# Minibinder mutants against a Pseudomonadota VOC domain-containing protein

The target is a VOC domain-containing protein from Pseudomonadota.

Target sequence: MKRLHIHMSVEDLSRSIGFYSALFASQPTMVKSDYAKWMLEDPRVNFAISTRGREPGLDHLGIQVETGDELQEVYARLRQAGGDIIEQGQTTCCYARSEKSWIDDPAGIAWETFRTTGESTDYGDGSGENGARVAHEKPAEKPSACCAPQAAPKQSSACC

Starting binder: QIGEDDFTISIQAYMDEKKGEIVGLFFAKPKDSPKPSYFVMYIKIPLKSLDQDPYEVAERALEENRDEIYAKAIRVLEALQ

A model of the two together, with the target as the first chain:
């Protein structure tokens, strides 16, 4: 069973939490100084906001899957449609560990397809040891700067 | 009519070092109901030191602003009926 993921870059975290909490009739499932997340069942959405983005607005979209089989199914459909998928393997970002890939849609919006495999106490503390090391067996297509905002995400942005 | 016995106040809190503030966020959750948690308001409190615990500061803010927070919580919940 899959969940839609939406990540918004916001300027004011407290105002944004108030607005989205009212919109969803739900407090966030997680609040940090730079990030908040709602894991909703109705609508079935993983909605995240952060103040780490370059400009306010939509940062990226995504499909969260529960299994590796679901992940491969999505990859297969995107490849059949001619999409250029950039697989990252295991990564740590946004207070989570996940296996993920990126693709740009025809409107230039980045889509993340991912399966969450664990939690992290730090936003981008993959400085060590974990997902970064595993992710790099795979051929990297674009620069692999992770979890960093980009000035102009063109085709595929490599990060969260 | 909704009274103070019909819900609880839930707190989220964080420190905003750039703005020099601690933010307390307050939500109303009806008792004995599958209804979700409802946003009431947030309060920004001037940061006095980096050693402050945001949750303790927010709990004090709840105590100091109890009448306003509970009145708004009641209005939010009554609007849903």
């Amino acid at each position: 069973m899959k969940r839609l993921h939406i990540h918004m870059s916001v300027e004011d975290l407290s105002r944004s939490i108030g607005f989205y909490s009212a919109l969803f009739a739900s407090q966030p499932t997680m609040v940090k100084s730079d990030y908040a997340k709602w894991m909703l069942e109705d609508p079935r959405v993983n909605f995240a906001i952060s103040t780490r983005g370059r400009e306010p607005g939509l940062d990226h979209l995504g499909i969260q899957v529960e299994t590796g089989d679901e992940l491969q199914e999505v990859y297969a459909r995107l490849r059949q449609a001619g999409g250029d998928i950039i697989e990252q393997g295991q990564t740590t970002c946004c207070y989570a560990r996940s296996e993920k890939s990126w693709i740009d849609d025809p409107a230039g919006i980045a889509w993340e397809t991912f399966r969450t495999t664990g939690e992290s106490t730090d936003y981008g503390d993959g400085s060590g040891e974990n997902g970064a090391r595993v992710a790099h067996e795979k051929p990297a297509e674009k620069p692999s700067a992770c979890c960093a905002p980009q000035a102009a995400p063109k085709q595929s942005s490599a990060c969260c | 009519q909704i009274g103070e016995d019909d819900f609880t106040i839930s707190i989220q809190a964080y420190m905003d070092e750039k703005k020099g503030e601690i933010v307390g966020l307050f939500f109303a959750k009806p008792k004995d109901s599958p209804k979700p948690s409802y946003f009431v308001m947030y309060i920004k409190i001037p940061l006095k030191s980096l050693d402050q615990d945001p949750y303790e500061v927010a709990e004090r803010a709840l105590e100091e602003n109890r009448d306003e927070i509970y009145a708004k919580a009641i209005r939010v919940l009554e609007a849903l009926q």

Nothing here is measured experimentally: all structures and binding effects are computed predictions.

## Mutant 1: p.Gln12Glu/p.Ser37Phe

For p.Gln12Glu/p.Ser37Phe, the predicted consequence is far worse binding than the start. Binder Gln12, on strand 1, hydrogen-bonds to the backbone of target Pro28 and rests against target Val31. Binder loop residue Ser37 pairs backbones with target Ser26 and hydrogen-bonds to target Gln27. The mutant cannot be placed reliably, and the two effects cannot be separated here. The start remains the running best.

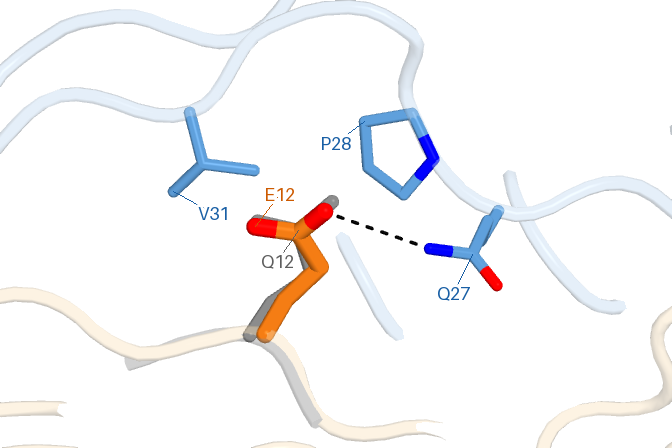
p.Gln12Glu, with the old side chain gray, the new one orange, and target Gln27, Pro28 and Val31 blue. Dashes in these pictures mark polar contacts in a single prediction; the description keeps to bonds found in a majority of the models.

## Mutant 2: p.Tyr38His

If the binder is given p.Tyr38His, it is expected to bind the target better. On binder strand 3, tyrosine lies against target Ala25, which the smaller histidine only grazes. Binder Ser37 gains packing with target Ser26, while binder Pro36 eases off target Ala25. A smaller ring may let the neighboring loop settle more favorably. This mutant becomes the running best.

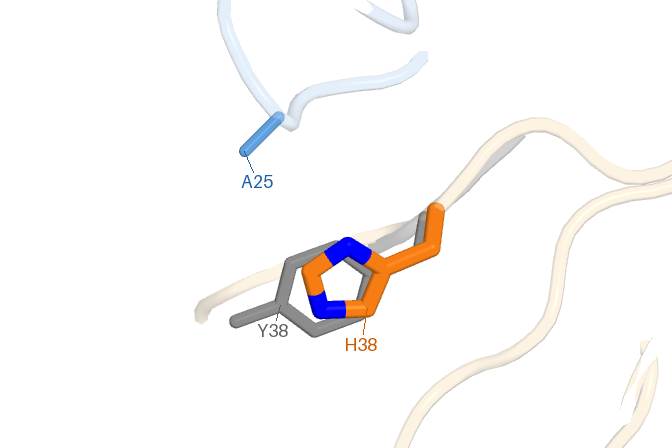
p.Tyr38His beside target Ala25.

## Mutant 3: p.Pro36Lys

p.Pro36Lys vs. the running best: stronger predicted binding. Both residues at this binder loop position merely brush target Ala25, so direct contacts do not explain the gain. Removing proline's backbone constraint may help the adjacent binder Ser37 meet the target. The mutation is carried forward with p.Tyr38His.

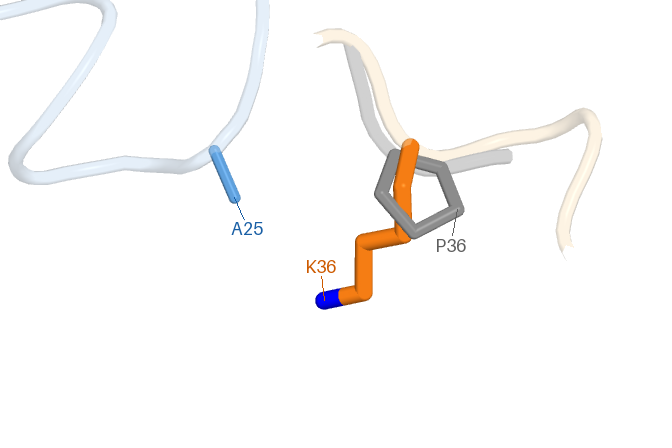
p.Pro36Lys near target Ala25, with the old binder laid onto the new pose.

## Mutant 4: p.Ile11His/p.Lys36Leu

With p.Ile11His/p.Lys36Leu, the complex is predicted to form less readily. Binder position 11, on strand 1, has no lasting target contact before or after, and leucine in the loop skims target Ala25 as lysine does. The binder shifts, and its Phe39 gains contact with target Ser21 and Ala22. Neither mutation can be singled out, and both are dropped.

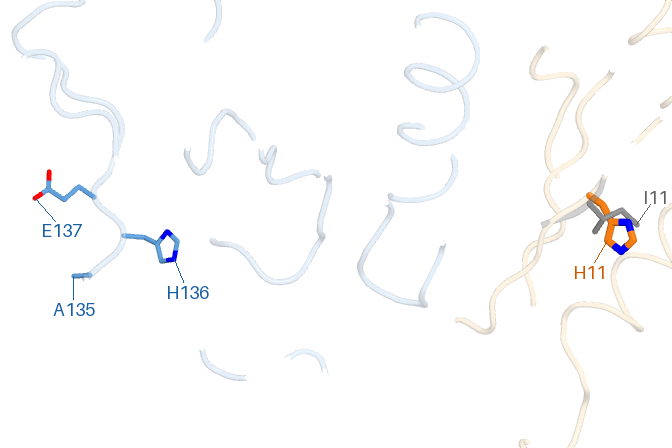
p.Ile11His with target Ala135, His136 and Glu137.

## Mutant 5: p.Lys35Arg/p.Lys44Arg

Should p.Lys35Arg/p.Lys44Arg be adopted, the target is expected to be held far more weakly. Binder loop position 35 loses its faint contact with target Ala25. On binder strand 3, Lys44 hardly reaches target Ser14, whereas Arg44 hydrogen-bonds to it and forms a salt bridge with target Asp12. These attractive-looking contacts leave the loss unexplained, and the pair is set aside.

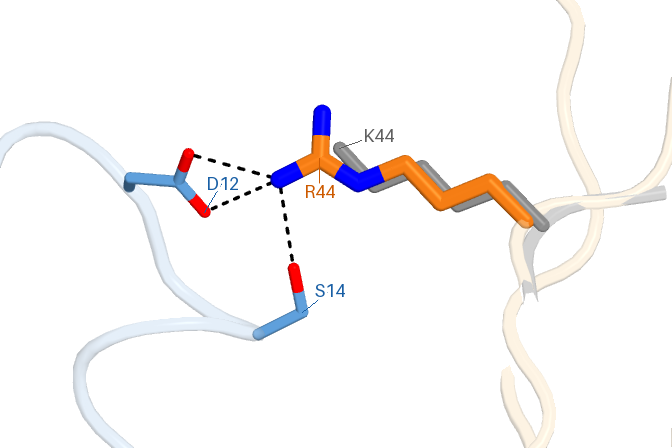
p.Lys44Arg with target Asp12 and Ser14.

## Mutant 6: p.Ile9Glu

The computed consequence of p.Ile9Glu is that binding worsens. Neither side chain at this strand 1 position engages the target steadily, although binder Tyr42 gains packing against target Arg15. Replacing a hydrophobic, strand-favoring residue with a charged one may unsettle the binder's own sheet. Isoleucine stays.

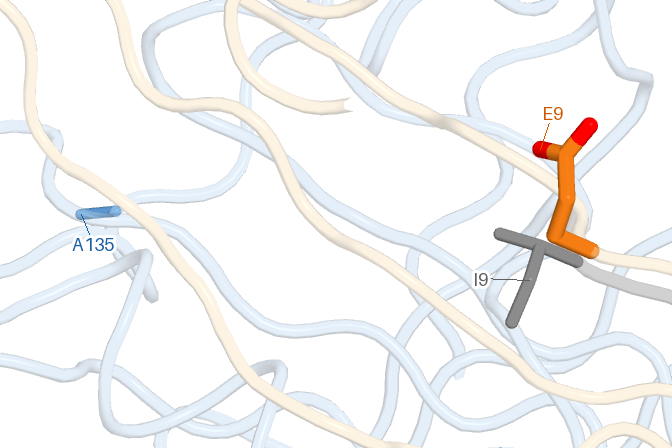
p.Ile9Glu with target Ala135.

## Mutant 7: p.Pro34Asp

Given p.Pro34Asp, the binder is predicted to bind far worse. This binder loop position has no persistent target contact with either residue, so the interface offers no explanation. Proline's rigidity may shape the loop leading to binder Ser37, and it is retained.

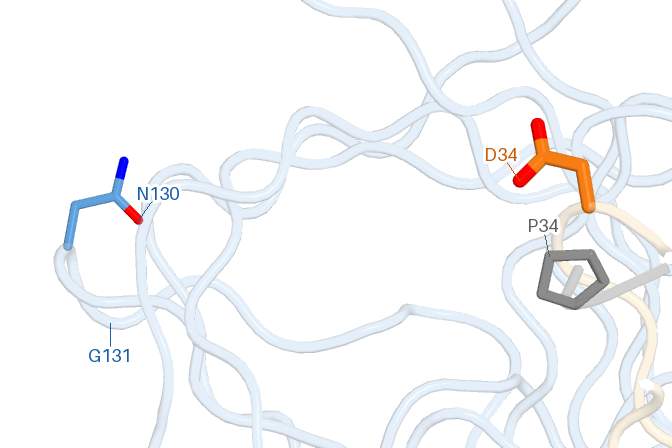
p.Pro34Asp with target Asn130 and Gly131.

## Mutant 8: p.Phe27Asn

p.Phe27Asn vs. the running best: weaker modelled binding. Binder Phe27, on strand 2, covers target Gln27 and Pro28, while asparagine only brushes target Ser21 and Gln27. A small amide probably cannot replace a broad ring against proline's nonpolar surface. New contacts from binder Leu25 to target Val31, and from binder Phe39 to target Ser21 and Ala22, do not compensate. Phenylalanine stays.

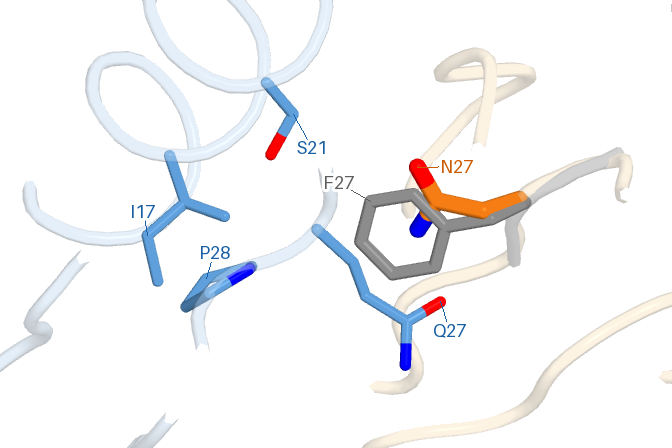
p.Phe27Asn with target Ile17, Ser21, Gln27 and Pro28.

## Mutant 9: p.Leu25Lys/p.Phe39Leu

Upon p.Leu25Lys/p.Phe39Leu, the complex is expected to form far less readily. In the running best, both binder residues meet a target helix: Leu25 on strand 2 touches target Ile17, and Phe39 on strand 3 covers target Gly18. The mutant has no dependable placement. A charge beside isoleucine, or poorer coverage of the flat spot at glycine, could be responsible. Neither mutation is kept.

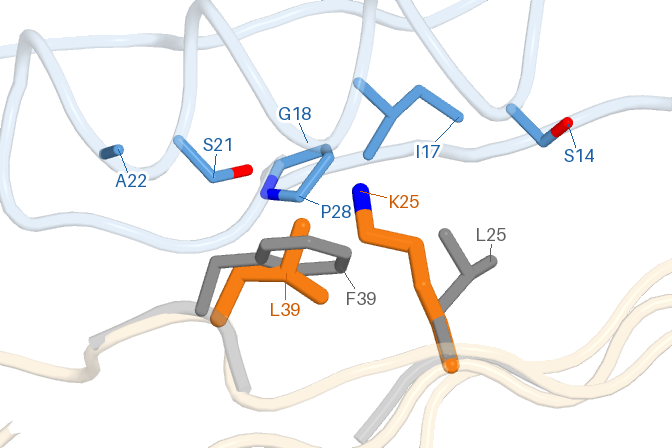
p.Leu25Lys/p.Phe39Leu laid onto the earlier pose, with target Ser14, Ile17, Gly18, Ser21, Ala22 and Pro28.

## Mutant 10: p.Gln12Glu

Should p.Gln12Glu be adopted alone, the predicted hold on the target is far weaker. Binder Gln12 lies against target Gln27, Pro28 and Val31 and hydrogen-bonds to that proline's backbone. With glutamate, no trustworthy bound arrangement emerges. Despite its similar shape, glutamate cannot donate a hydrogen bond to the carbonyl, and its charge probably suits this partly nonpolar patch poorly. This mutation could alone account for mutant 1, and it is dropped.

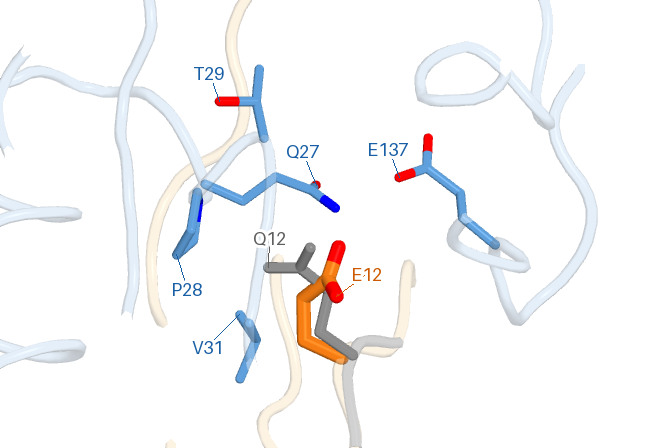
p.Gln12Glu laid onto the earlier pose, with target Gln27, Pro28, Thr29, Val31 and Glu137.

## Mutant 11: p.Tyr14Gln/p.Leu62Ile

For p.Tyr14Gln/p.Leu62Ile, the prediction is that binding worsens greatly. Binder Tyr14, on strand 1, spans target Leu13, Val31, Lys32 and Ser33 and hydrogen-bonds to the backbone of target Ser14. Binder Leu62, in helix 1, has no regular target contact. The mutant's placement is uncertain. Losing the ring seems the likelier cause, though the pair does not isolate it, and both mutations are discarded.

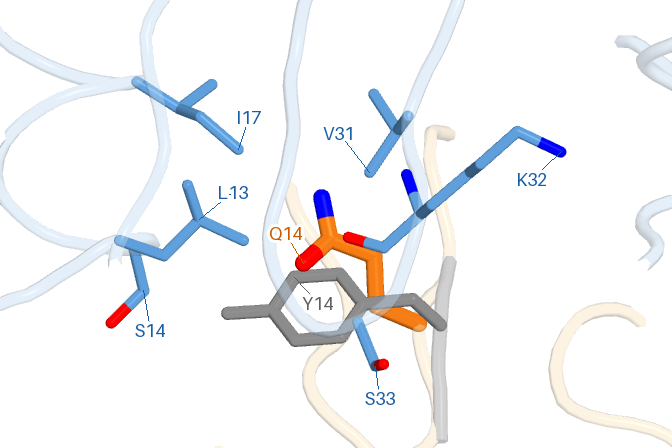
p.Tyr14Gln laid onto the earlier pose, with target Leu13, Ser14, Ile17, Val31, Lys32 and Ser33.

## Mutant 12: p.Ser10Phe/p.Lys31Arg

If the binder receives p.Ser10Phe/p.Lys31Arg, it is expected to bind worse. On binder strand 1, serine's hydrogen bond to target Gln27 gives way to phenylalanine packing against target Ala132 and Val134. Binder loop position 31 stays unengaged. The binder moves, adding contacts from its Phe39 to target Ser21 and its Tyr42 to target Arg15. The lost bond may outweigh the new packing, although arginine could also contribute. The running best stands.

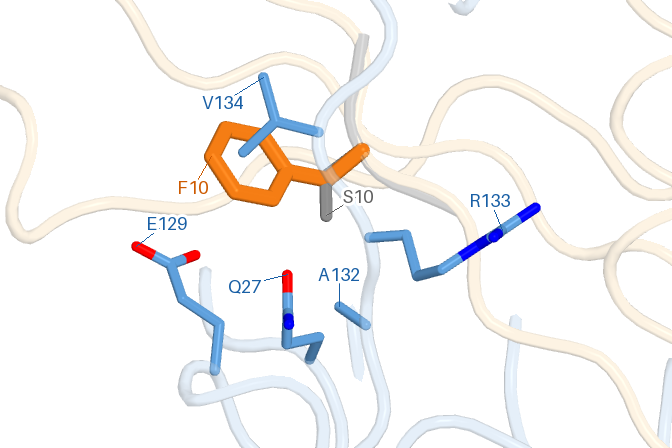
p.Ser10Phe with target Gln27, Glu129, Ala132, Arg133 and Val134, the old binder laid onto the new pose.

## Mutant 13: p.Ile11Gln

p.Ile11Gln vs. the running best: far weaker predicted binding. Neither residue keeps a target contact, yet the pose changes and binder Phe39 picks up target Ser21. Isoleucine may brace strand 1 between the binder's contacting residues Ser10 and Gln12, which would also fit the result with histidine. The mutation is dropped.

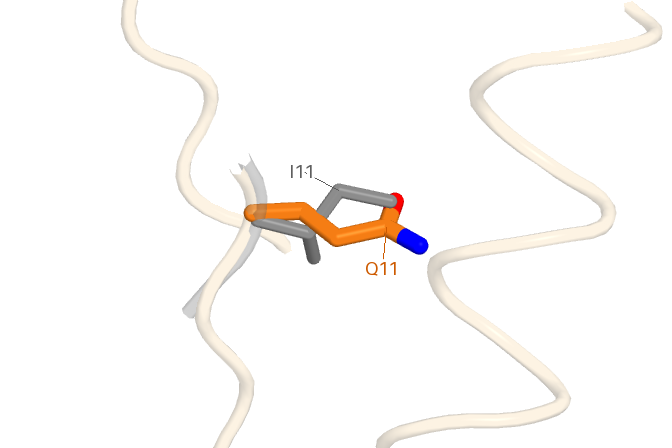
p.Ile11Gln, with the old binder laid onto the new pose and no target residue close enough to draw.

## Mutant 14: p.Tyr14Asp

Upon p.Tyr14Asp, the modelled complex forms far less readily. Tyrosine bridges the target helix at Leu13 and the target strand at Val31, whereas aspartate yields no reliable pose. As with glutamine, a smaller polar side chain probably cannot span that surface. This time the position is tested alone, and tyrosine stays.

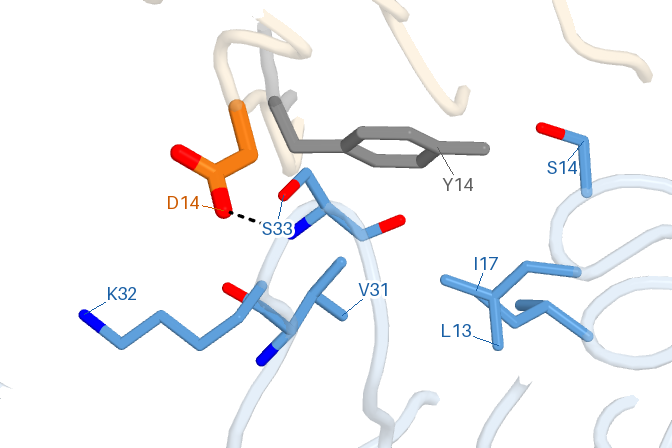
p.Tyr14Asp with target Leu13, Ser14, Ile17, Val31, Lys32 and Ser33.

## Mutant 15: p.Ile11Glu

Should p.Ile11Glu be adopted, the target is predicted to be held much more weakly. Binder Ile11 has no stable target contact to lose, yet the mutant cannot be docked with confidence. Histidine, glutamine and glutamate here all accompany losses, suggesting that the binder's fold needs a hydrophobic residue. Isoleucine is kept.

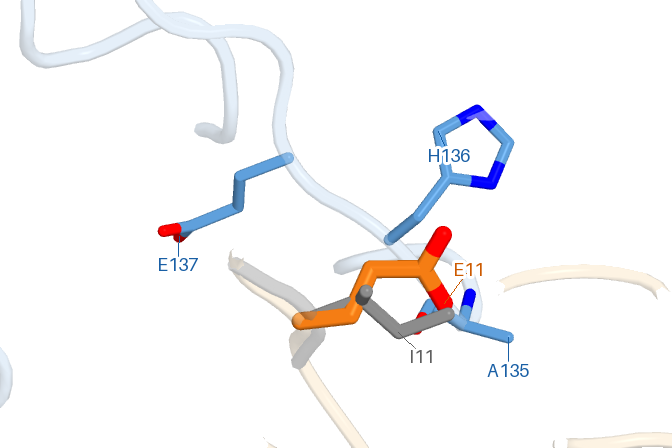
p.Ile11Glu laid onto the earlier pose, with target Ala135, His136 and Glu137.

## Mutant 16: p.Ile9Leu/p.Ser37Leu

The predicted consequence of p.Ile9Leu/p.Ser37Leu is much worse binding. Binder position 9 still lacks steady target contact. Binder Leu37 keeps the backbone hydrogen bonds to target Ala25 and Ser26 and still touches target Gln27, but loses serine's hydrogen bond to that glutamine and its packing with target Ser26.

The binder shifts: its Phe27 leaves target Pro28, while its Val23, Phe39 and Tyr42 gain target Ser14, Ala22 and Arg15, respectively. A need for a small hydroxyl at binder position 37 would also fit mutant 1, but neither mutant isolates it. The pair is not kept.

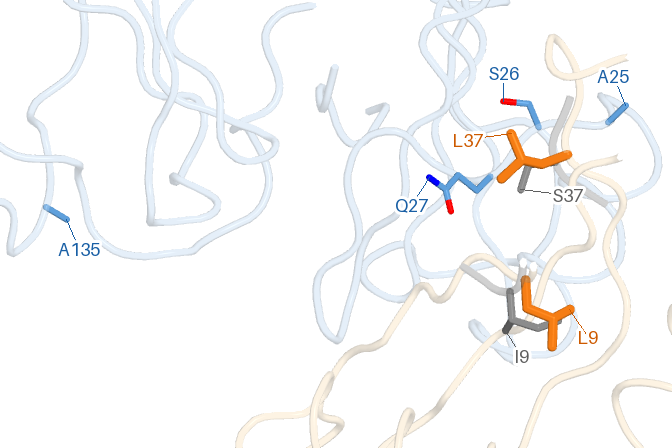
p.Ile9Leu/p.Ser37Leu with target Ala25, Ser26, Gln27 and Ala135.

## Mutant 17: p.Gln12Met/p.Leu25Phe

If the binder is given p.Gln12Met/p.Leu25Phe, it is predicted to bind better. Binder Met12 gives up the hydrogen bond to target Pro28, keeps packing against target Gln27, Pro28 and Val31, and adds target Met30. Binder Phe25 retains target Ile17 and also reaches target Ser14.

Elsewhere, binder Asp16 meets target Ser33 and binder Phe39 gains target Ser21 and Ala22, while binder Tyr14 loses its hydrogen bond to target Ser14. Broader nonpolar coverage apparently outweighs the lost bonds, though neither mutation can take sole credit. Both are carried forward.

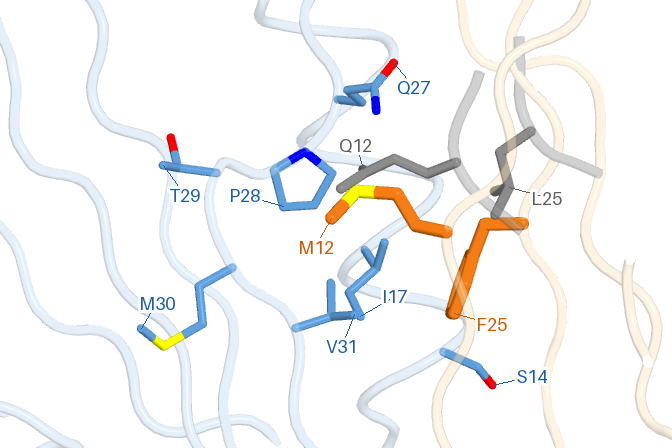
p.Gln12Met/p.Leu25Phe with target Ser14, Ile17, Gln27, Pro28, Thr29, Met30 and Val31.

## p.Gln12Met/p.Leu25Phe/p.Pro36Lys/p.Tyr38His

Mutant 17, which carries these four mutations, is the best overall. Its interface is modelled with confidence, and its predicted binding is far better than the start's.

Final binder: QIGEDDFTISIMAYMDEKKGEIVGFFFAKPKDSPKKSHFVMYIKIPLKSLDQDPYEVAERALEENRDEIYAKAIRVLEALQ

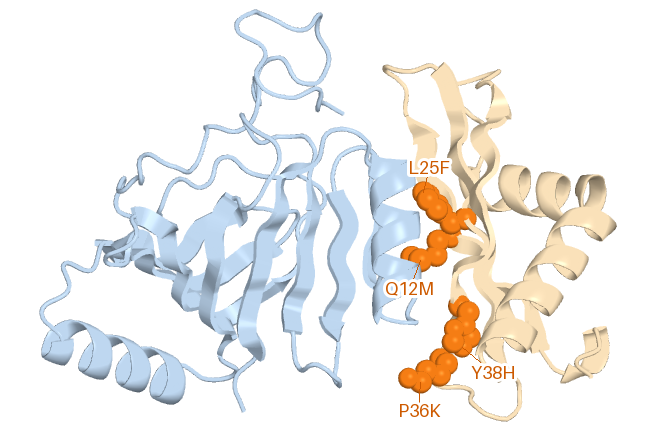
The whole final complex, with the target pale blue, the binder pale orange and side chains that differ from the start as orange spheres.

## What this target wants from a binder

The predictions favor a sheet that lays aromatic and other nonpolar side chains across the target's Leu13–Ala22 helix and the loop and strand that follow. Binder Tyr14 bridges helix and strand, and binder Phe27 covers target Gln27 and Pro28. Binder Phe25, Phe39 and Tyr42 line the helix, while binder position 12 suits a long, uncharged side chain, with methionine favored in combination with Phe25.

At the target's Ala25–Gln27 loop, the favored designs keep hydrogen bonds from the small binder residues Ser10 and Ser37, the latter flanked by Lys36 and His38. They also retain binder Ile9, Ile11 and Pro34, probably for structural support.

The predictions argue against acidic residues at binder positions 9, 11, 12, 14 and 34, and against smaller polar replacements for binder Tyr14 and Phe27 or a polar one for binder Ile11. Bulk at binder positions 10 and 37 and charge at 25 also look unfavorable, though that evidence comes only from paired mutations. An added contact, even a salt bridge, does not guarantee better predicted binding.